The binder, an antibody Fv, covers a mostly helical surface of the Fe-S metabolism associated protein SufE from Ferrimonas, together with adjoining loops. Every structure and outcome described here is a prediction, and none has been tested by experiment.

Target: MIPSEAAFRENPVGPTLTREQLDAELKAQGHWQGRYRLLMKLGSRMPALAPQWHKADAEVAGCESATWLYHQELEGRHYFLADSEARIVRGLLVLVLAACNGRSSAELAQVGLDEWFRELGLADHLSPSRASGLNAVVRQILALADQI

Starting design: VH: DVQLQESGPSLVKPSQTLSLTCSVTGDSVSSDDWSWIRKFPGNRLEYMGFVNSNGGGYYNPSLKSRISITRDTSKNQYYLDLNSVTTEDTATYYCANFFLDYWGQGTLVTVSA VL: DIVLTQSPATLSVTPGNSVSLSCRASQSVYKFLHWYQQKSHESPRLLIKYASTLVSGIPSRFSGSGSGTDFTLSINSVETEDFGMYFCQQDEELPDTFGGGTKLEIK

In silico complex, binder last:
Amino acid sequence: MIPSEAAFRENPVGPTLTREQLDAELKAQGHWQGRYRLLMKLGSRMPALAPQWHKADAEVAGCESATWLYHQELEGRHYFLADSEARIVRGLLVLVLAACNGRSSAELAQVGLDEWFRELGLADHLSPSRASGLNAVVRQILALADQI
Amino acid sequence: DVQLQESGPSLVKPSQTLSLTCSVTGDSVSSDDWSWIRKFPGNRLEYMGFVNSNGGGYYNPSLKSRISITRDTSKNQYYLDLNSVTTEDTATYYCANFFLDYWGQGTLVTVSA
Amino acid sequence: DIVLTQSPATLSVTPGNSVSLSCRASQSVYKFLHWYQQKSHESPRLLIKYASTLVSGIPSRFSGSGSGTDFTLSINSVETEDFGMYFCQQDEELPDTFGGGTKLEIK
């Protein structure tokens, strides 16, 4: 069982919290602590998954803190819902979902998340375990989009 | 200078709703996310939750079915409602911003018959 | 929930001497560990954020160190106004949690 089609369509990350807006806001920060504070604040705005959706089969392997990912393809476009117990991971998920929600498989292959995160300086300031967990989420998103 | 001040009753009877107000000055309630924390007798601190600028937020799972945190931008205030209180809810209640760097002075609420 | 264990529970010190207070987390909180002072009848006051960053306006005799699970607050040359309760707090994972506190008192 997965969340309803309405839950995927009504997720504000993508339609309301757009990649372009997030890129501009993060780049306006002068130093990494400011970007971290903004990421944690962005995570506070991401809708939480209800506890019933904290299922083991939705957990992303390779994440140190519990992290869940759900996917649905609707009319040829991919939609994702996610959650994590880690505040900073929730903020990183906002970036990932803003880049990925509502895209076709072909568009997802070209989304360029690694390059975007490098531009934002995240690779320089994430711990290895946070970087590895984020990569695991991205790989799972791409795998889910290819399977459909 | 951001300042936070709690207000509300100091005594609440068991099974009633504890309702507190936090008045914010020096900043707009819409410019941050806002938290409630409580301190029990014996110095144990518990994070209760926050409300964000969209009216959503987070509630500590230990309180989820009983807690509501809301805001009113026209009054520059935000609120705590804690339903069905027991004597175990006796504590000093603090309002604070999202990152907990600004705190109110705290208000002691006693739950007693 | 992440449990923060502070030790010692009470620390008696003569003014002018230096002390260290410990906070240990049940799992890694990376650098998302913060230190507060609370004196009687006052609200908590943030001293150190992100393990080691001294908050503006806090005396330089306060310092913090550590990452992951083991954290230390140090006070060089304790002054009489430093006596009170000290708490650590993590905000790496929701819900935020606090340590049980260390009472710093005059010897």

Binder residues carry the prefix H: (heavy chain) or L: (light chain), and unprefixed residues belong to the target. Numbering is sequential along each chain and follows no antibody scheme. At the outset, the heavy chain lies along the helix bearing Arg37, Met40, Lys41 and Ser44, while the light chain reaches Tyr36, Glu64, Glu85, Arg87 and Arg130. Each design is made from and compared with the baseline, the best design up to that point.

Design 1, H:Phe99Gly + L:Tyr30Leu, ranks far worse. In the baseline, H:Phe99 of CDR-H3 rests against Arg37 and Met40, and L:Tyr30 of CDR-L1 hydrogen-bonds to Glu64 and Ser129. Glycine has no side chain and leucine no hydroxyl, so either loss could matter. The variant cannot be placed reliably on the target.

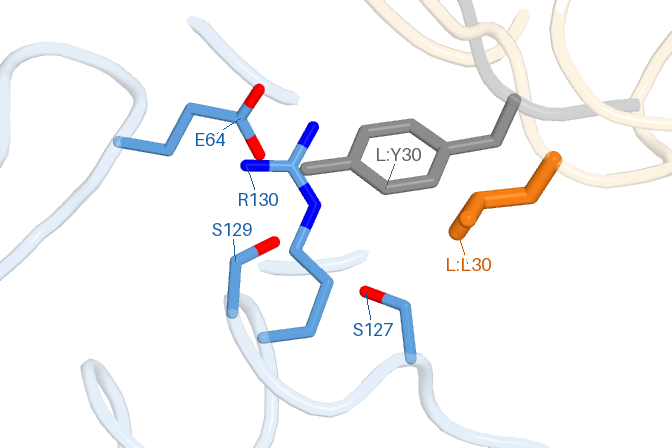
L:Tyr30Leu near Glu64, Ser129 and Arg130, with the old side chain in gray, the new one in orange and target residues in blue. Dashes in these pictures mark polar contacts in a single prediction; the discussion ignores those that don't recur across predictions.

With H:Phe99Asp + L:Phe32Tyr, design 2, predicted affinity falls sharply. Aspartate might seem a partner for Arg37, but it gives up the ring that covers Met40. Tyrosine adds a hydroxyl where L:Phe32 of CDR-L1 meets Tyr36 and Met40. The binding mode is too uncertain to show which edit is responsible.

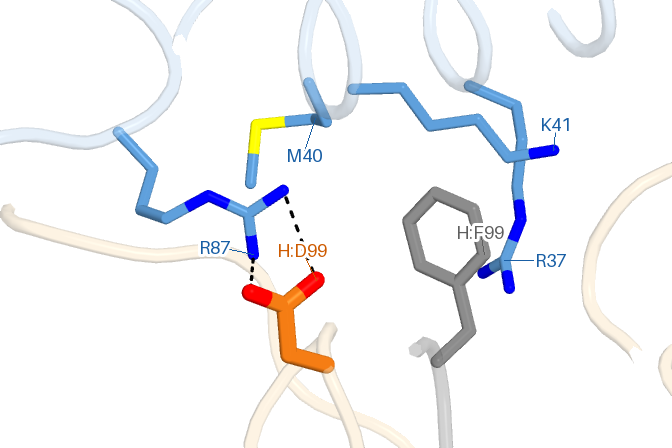
H:Phe99Asp with Arg37, Met40, Lys41 and Arg87.

Design 3, L:Asp91Gly, is strongly favored by the calculation and becomes the baseline. The CDR-L3 aspartate lies against Arg87 without forming a salt bridge, whereas glycine hydrogen-bonds to it through the backbone. H:Tyr47 also gains a hydrogen bond to Arg87, H:Phe99 reaches Lys41, and L:Phe32 reaches Trp32. Removing a poorly paired carboxylate probably lets the interface settle more closely.

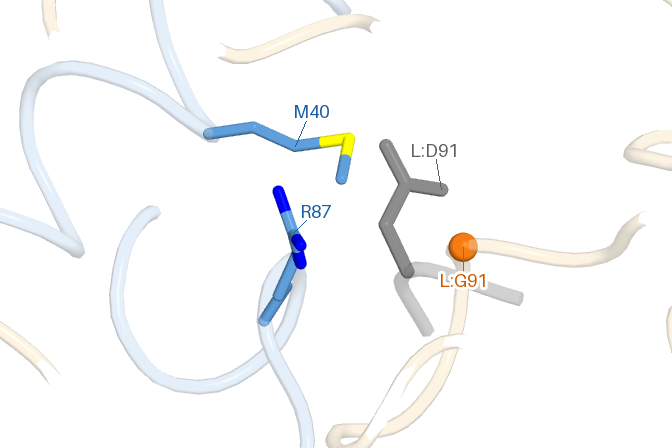
L:Asp91Gly with Met40 and Arg87.

Design 4 combines H:Ser31Arg + L:Tyr30Phe + L:Tyr50Leu and ranks worse. In CDR-H1, a backbone hydrogen bond to Lys41 gives way to an arginine that only grazes the like-charged Lys41 and Arg45. L:Phe30 keeps Leu126 and Ser127 but loses Pro128, and L:Leu50 of CDR-L2 no longer reaches Tyr36. Any of these could contribute.

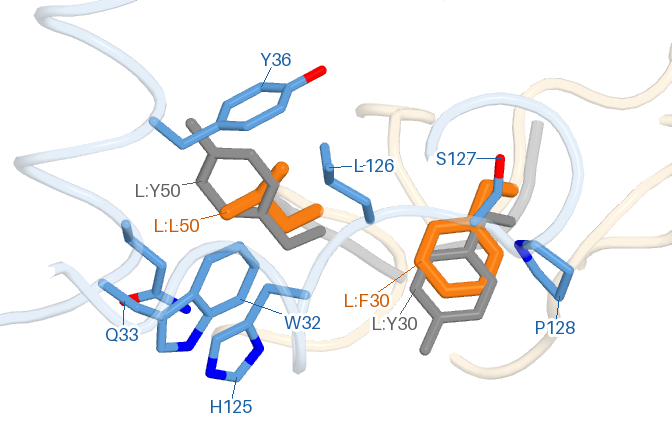
L:Tyr30Phe + L:Tyr50Leu with Trp32, Gln33, Tyr36, Leu126, Ser127 and Pro128.

For design 5, H:Phe99Gly alone, computed binding drops steeply. The ring spanning Arg37, Met40 and Lys41 is gone, and no dependable pose emerges. Its nonpolar face presumably suits the methionine and the aliphatic stems of the basic residues. This edit could by itself account for the result of design 1.

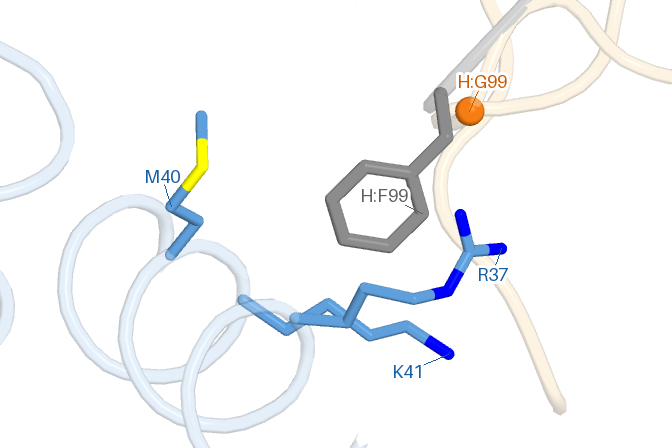
H:Phe99Gly, laid onto the baseline pose, with Arg37, Met40 and Lys41.

Design 6, H:Asp32Glu + L:Tyr50Lys, is predicted to be very damaging. Glutamate preserves the CDR-H1 salt bridge to Lys41, but lysine merely brushes Gln33, where tyrosine covers Trp32, Gln33 and Tyr36. Lost aromatic packing is a plausible cause, although the bonds from H:Asp33 and H:Ser53 to Arg45 also disappear.

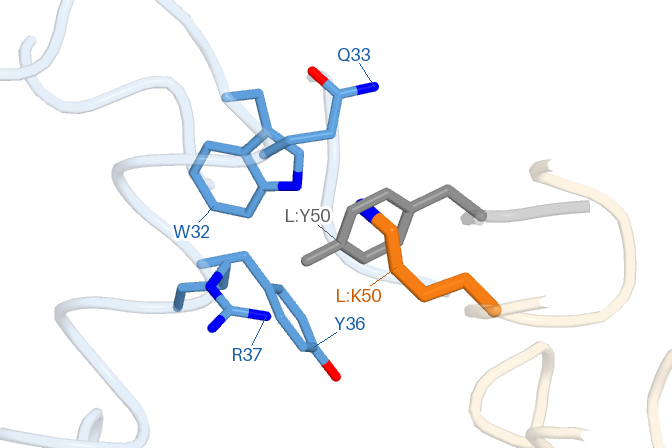
L:Tyr50Lys with Trp32, Gln33, Tyr36 and Arg37.

The calculation strongly disfavors design 7, L:Phe32Met + L:Leu94Ile + L:Asp96Glu. Methionine retains Tyr36 but loses Trp32. In CDR-L3, L:Ile94 gains a backbone hydrogen bond to Glu85, and L:Glu96 keeps the salt bridge to Arg87. However, H:Tyr47 lets go of Arg87, and heavy-chain bonds to Arg45 break. The missing ring or the longer acid may shift the fit.

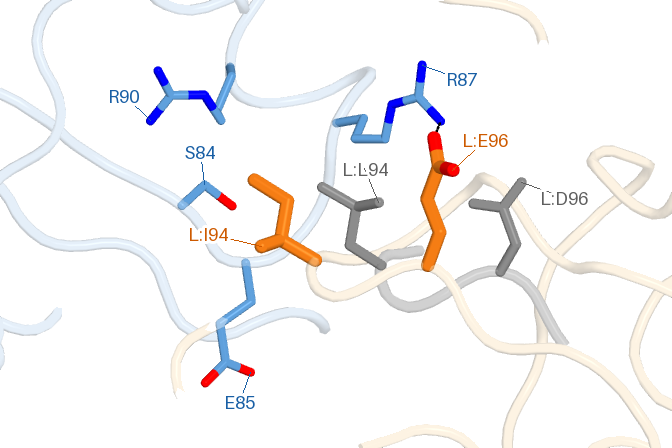
L:Leu94Ile + L:Asp96Glu with Ser84, Glu85, Arg87 and Arg90.

Predicted affinity rises in design 8, L:Lys31Pro + L:Glu93Gln + L:Leu94Ile, and all three edits are carried forward. Proline lies against Trp32, whereas the lysine has no lasting contact. Glutamine replaces a negative charge beside Glu85 with an amide that hydrogen-bonds to Glu85 and Ser65, probably relieving repulsion. L:Ile94 again bonds to the Glu85 backbone, and L:Phe32 trades Trp32 for Met40 and Ile88. The individual contributions cannot be separated.

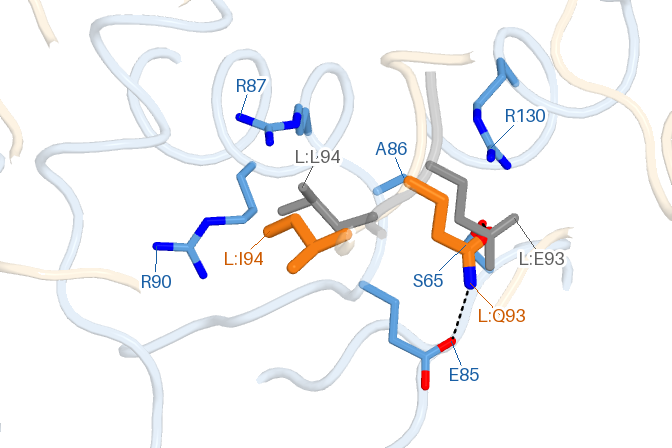
L:Glu93Gln + L:Leu94Ile with Ser65, Glu85, Ala86 and Arg87.

Design 9, H:Tyr58Arg + H:Phe98Leu, is predicted to be tolerated, ranking about level with the baseline, which stays. In CDR-H2, arginine exchanges a hydrogen bond to the Ser44 backbone for a salt bridge to Asp83, though it also approaches Arg90. In CDR-H3, H:Phe98 contacts Met40, Lys41, Ser44 and Arg87, while leucine only skims Lys41 and Arg87. The new ion pair may offset the lost packing.

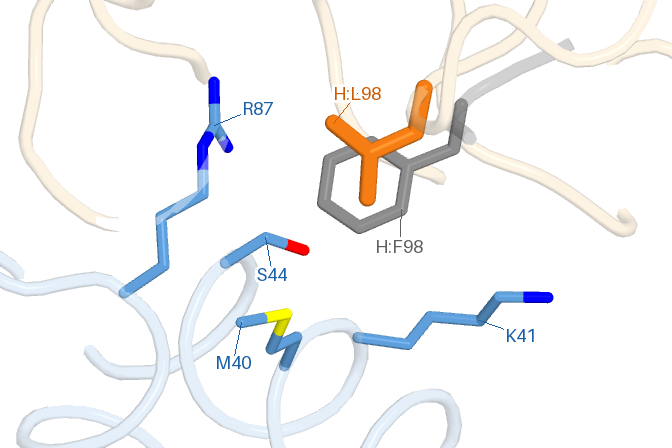
H:Phe98Leu with Met40, Lys41, Ser44 and Arg87.

With H:Asn52Trp, design 10, computed binding goes down. The indole lies over Ser44 and Arg45 but lacks the hydrogen bond that the CDR-H2 asparagine makes to the Ser44 backbone. H:Tyr58 loses its bond to that backbone too, and H:Phe98 leaves Met40. Bulk appears to be a poor substitute for polar contact here.

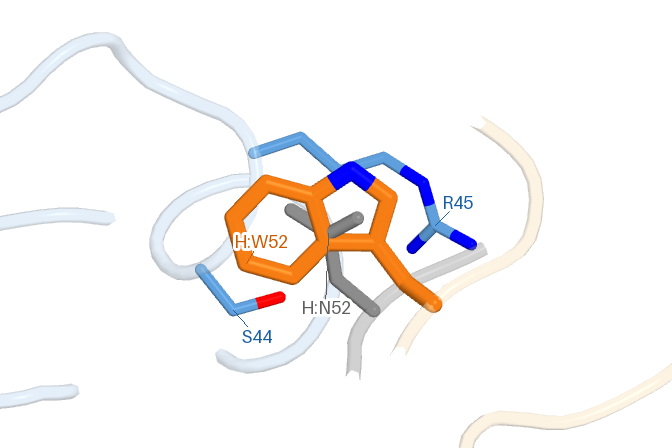
H:Asn52Trp with Ser44 and Arg45.

Design 11, H:Phe50Leu + L:Ser28Arg, ranks much worse. Leucine scarcely reaches Ser44, which the CDR-H2 phenylalanine covers. The CDR-L1 arginine forms a salt bridge to Glu64 but sits near Arg130, so repulsion may cancel the benefit. H:Phe98 also loses Ser44 and H:Phe99 loses Met40, suggesting a loosened central interface.

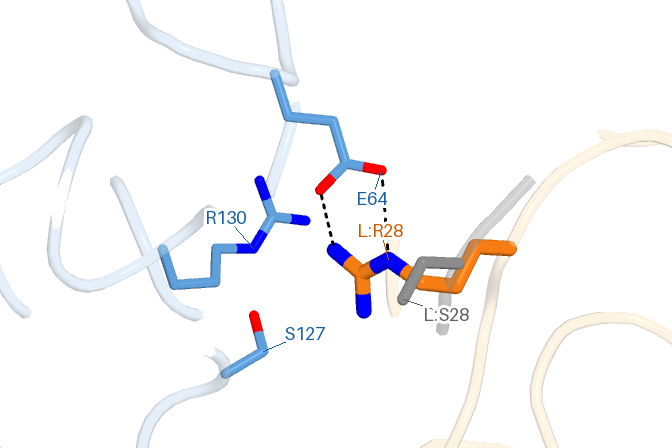
L:Ser28Arg with Glu64, Ser127 and Arg130.

Design 12, H:Asn54Arg + H:Phe98Leu + L:Asp96Ser, is disfavored by the calculation. The marginal CDR-H2 asparagine becomes a positive charge against Arg45, serine forfeits the salt bridge to Arg87, and H:Leu98 again makes only glancing contact. Since the same leucine is tolerated in design 9, the charge changes are reasonable suspects, though neither is isolated.

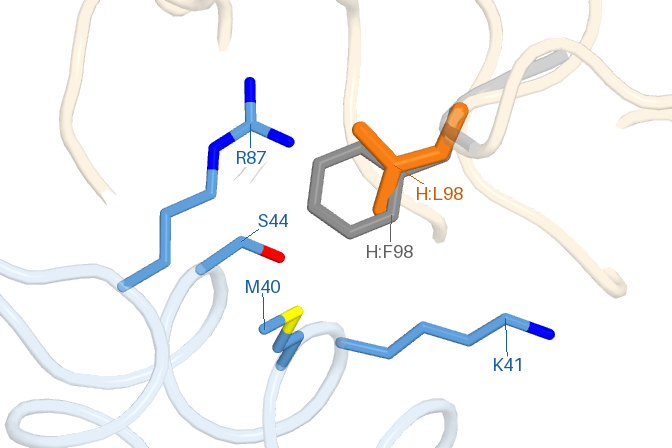
H:Phe98Leu with Met40, Lys41, Ser44 and Arg87.

In design 13, H:Phe98Leu + L:Pro31Ser, predicted affinity falls a long way. Leucine retains only Lys41, and serine abandons the proline's contact with Trp32. L:Tyr50 also loses Trp32, and L:Phe32 loses Ile88. The rigid proline may help position these neighbors, and the leucine here lacks the possible compensation from H:Arg58.

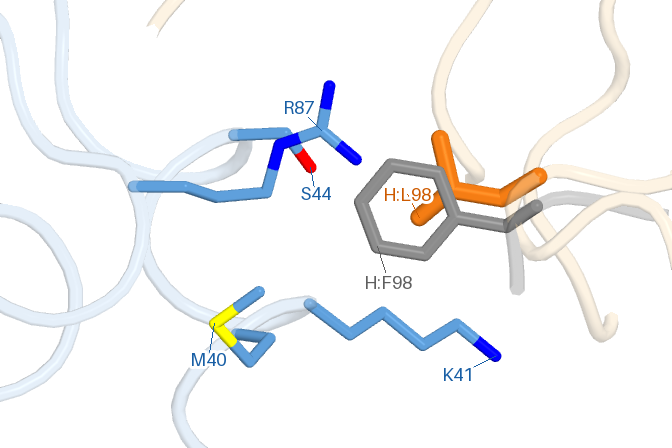
H:Phe98Leu with Met40, Lys41, Ser44 and Arg87.

Design 14, L:Phe32Tyr alone, is predicted to be severely damaging. Phenylalanine nestles among Tyr36, Met40 and Ile88, but tyrosine keeps only Tyr36, and both L:Pro31 and L:Tyr50 part from Trp32. This largely nonpolar site seems to have no room or partner for a hydroxyl, which may also bear on design 2.

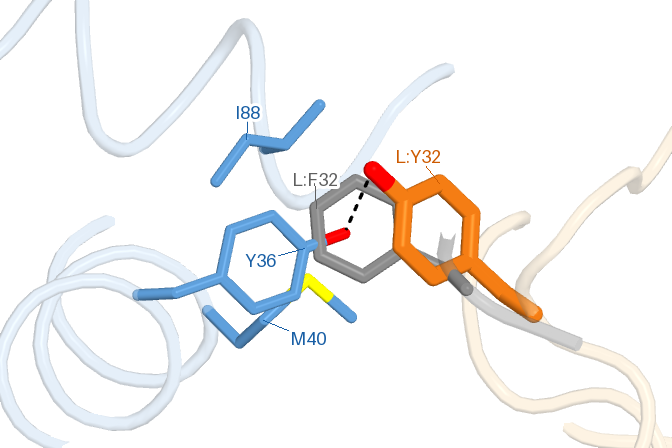
L:Phe32Tyr with Tyr36, Met40 and Ile88.

Design 15, H:Asn52Gln + H:Ser53Asp, ranks better and becomes the baseline. Glutamine preserves the hydrogen bond to the Ser44 backbone, adds one to its side chain and leans against Arg45. Aspartate turns a faint contact with Arg45 into a salt bridge. Together they appear to suit this polar, basic stretch of helix, even though H:Asp33 and H:Tyr58 lose their hydrogen bonds to Ser44.

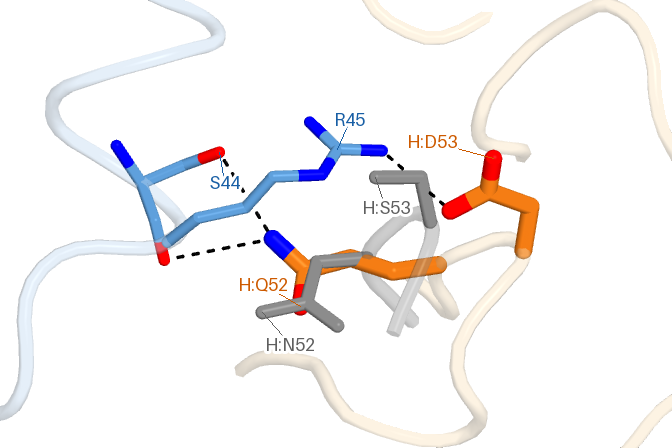
H:Asn52Gln + H:Ser53Asp with Ser44 and Arg45.

Computed binding goes down markedly for design 16, L:Phe32Trp + L:Tyr50Trp. L:Trp32 keeps Met40 and reaches Arg87 but leaves Tyr36, Ile88 and Leu126, while L:Trp50 moves from the target's Trp32 and Gln33 to Arg37. The salt bridges from H:Asp33 and H:Asp53 to Arg45 also break, so the larger rings probably displace the binder.

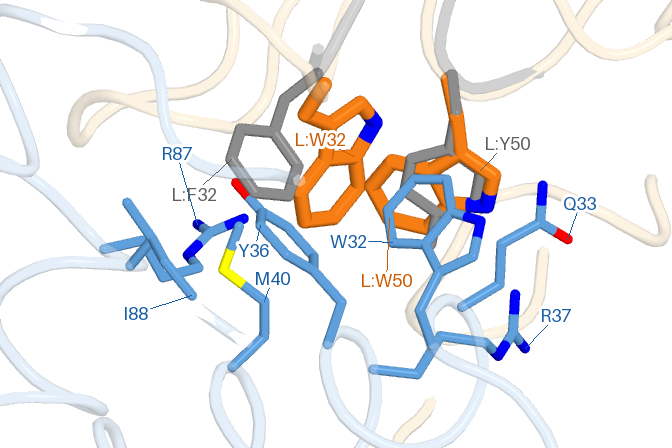
L:Phe32Trp + L:Tyr50Trp with Trp32, Gln33, Tyr36, Arg37, Met40, Arg87 and Ile88.

Design 17, H:Gln52Asn + H:Asn54Val + H:Gly57Pro, ranks worse. The shorter amide keeps the Ser44 backbone bond but loses the serine side chain and Arg45, and H:Asp33 no longer pairs with Arg45. Valine is as peripheral as the asparagine it replaces, and position H:57 has no stable contact before or after. The contacts thus reveal no effect of those two edits, though proline could constrain CDR-H2.

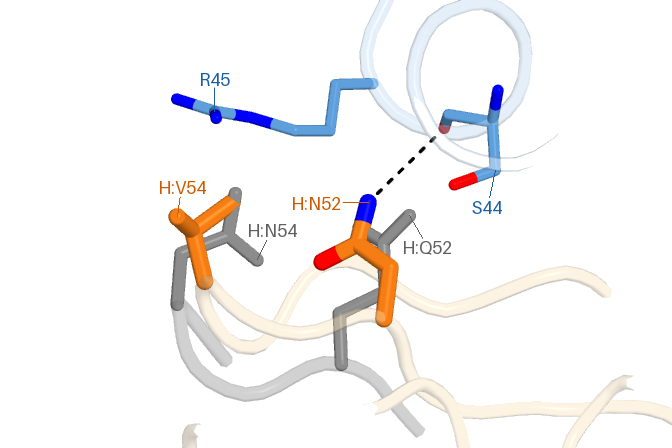
H:Gln52Asn + H:Asn54Val with Ser44 and Arg45.

The best design overall is design 15, which carries H:Asn52Gln + H:Ser53Asp + L:Lys31Pro + L:Asp91Gly + L:Glu93Gln + L:Leu94Ile. It ranks far better than the start, and its interface is predicted with confidence.

Final design: VH: DVQLQESGPSLVKPSQTLSLTCSVTGDSVSSDDWSWIRKFPGNRLEYMGFVQDNGGGYYNPSLKSRISITRDTSKNQYYLDLNSVTTEDTATYYCANFFLDYWGQGTLVTVSA VL: DIVLTQSPATLSVTPGNSVSLSCRASQSVYPFLHWYQQKSHESPRLLIKYASTLVSGIPSRFSGSGSGTDFTLSINSVETEDFGMYFCQQGEQIPDTFGGGTKLEIK

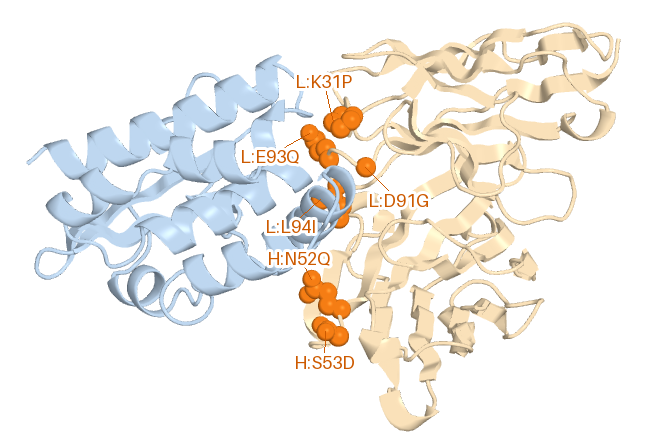
The whole final complex, with the target in pale blue, the binder in pale orange and side chains that differ from the start as orange spheres.

Against this target, the predictions favor an aromatic core surrounded by well-paired polar groups. The clearest preferences are for phenylalanine at H:99, over Arg37, Met40 and Lys41, and at L:32, against Tyr36, Met40, Ile88 and Leu126. Evidence from combined edits also supports keeping H:Phe50 at Ser44, and L:Pro31 and L:Tyr50 at Trp32. H:Phe98 adds packing, but leucine is tolerated there alongside H:Arg58.

Around this core, the favored design pairs acids with the target's basic residues: H:Asp101 with Arg37, H:Asp32 with Lys41, H:Asp33 and H:Asp53 with Arg45, L:Asp96 with Arg87, and L:Glu92 with Arg130. Neutral amides suit H:52, beside Ser44, and L:93, beside Glu85. At L:91, glycine is strongly preferred to an aspartate that makes no salt bridge. The predictions argue against removing the H:99 ring, adding a hydroxyl at L:32 or placing tryptophan at H:52. Less directly, they also disfavor other substitutions at L:32 and L:50, and new positive charges near Arg45 or Arg130.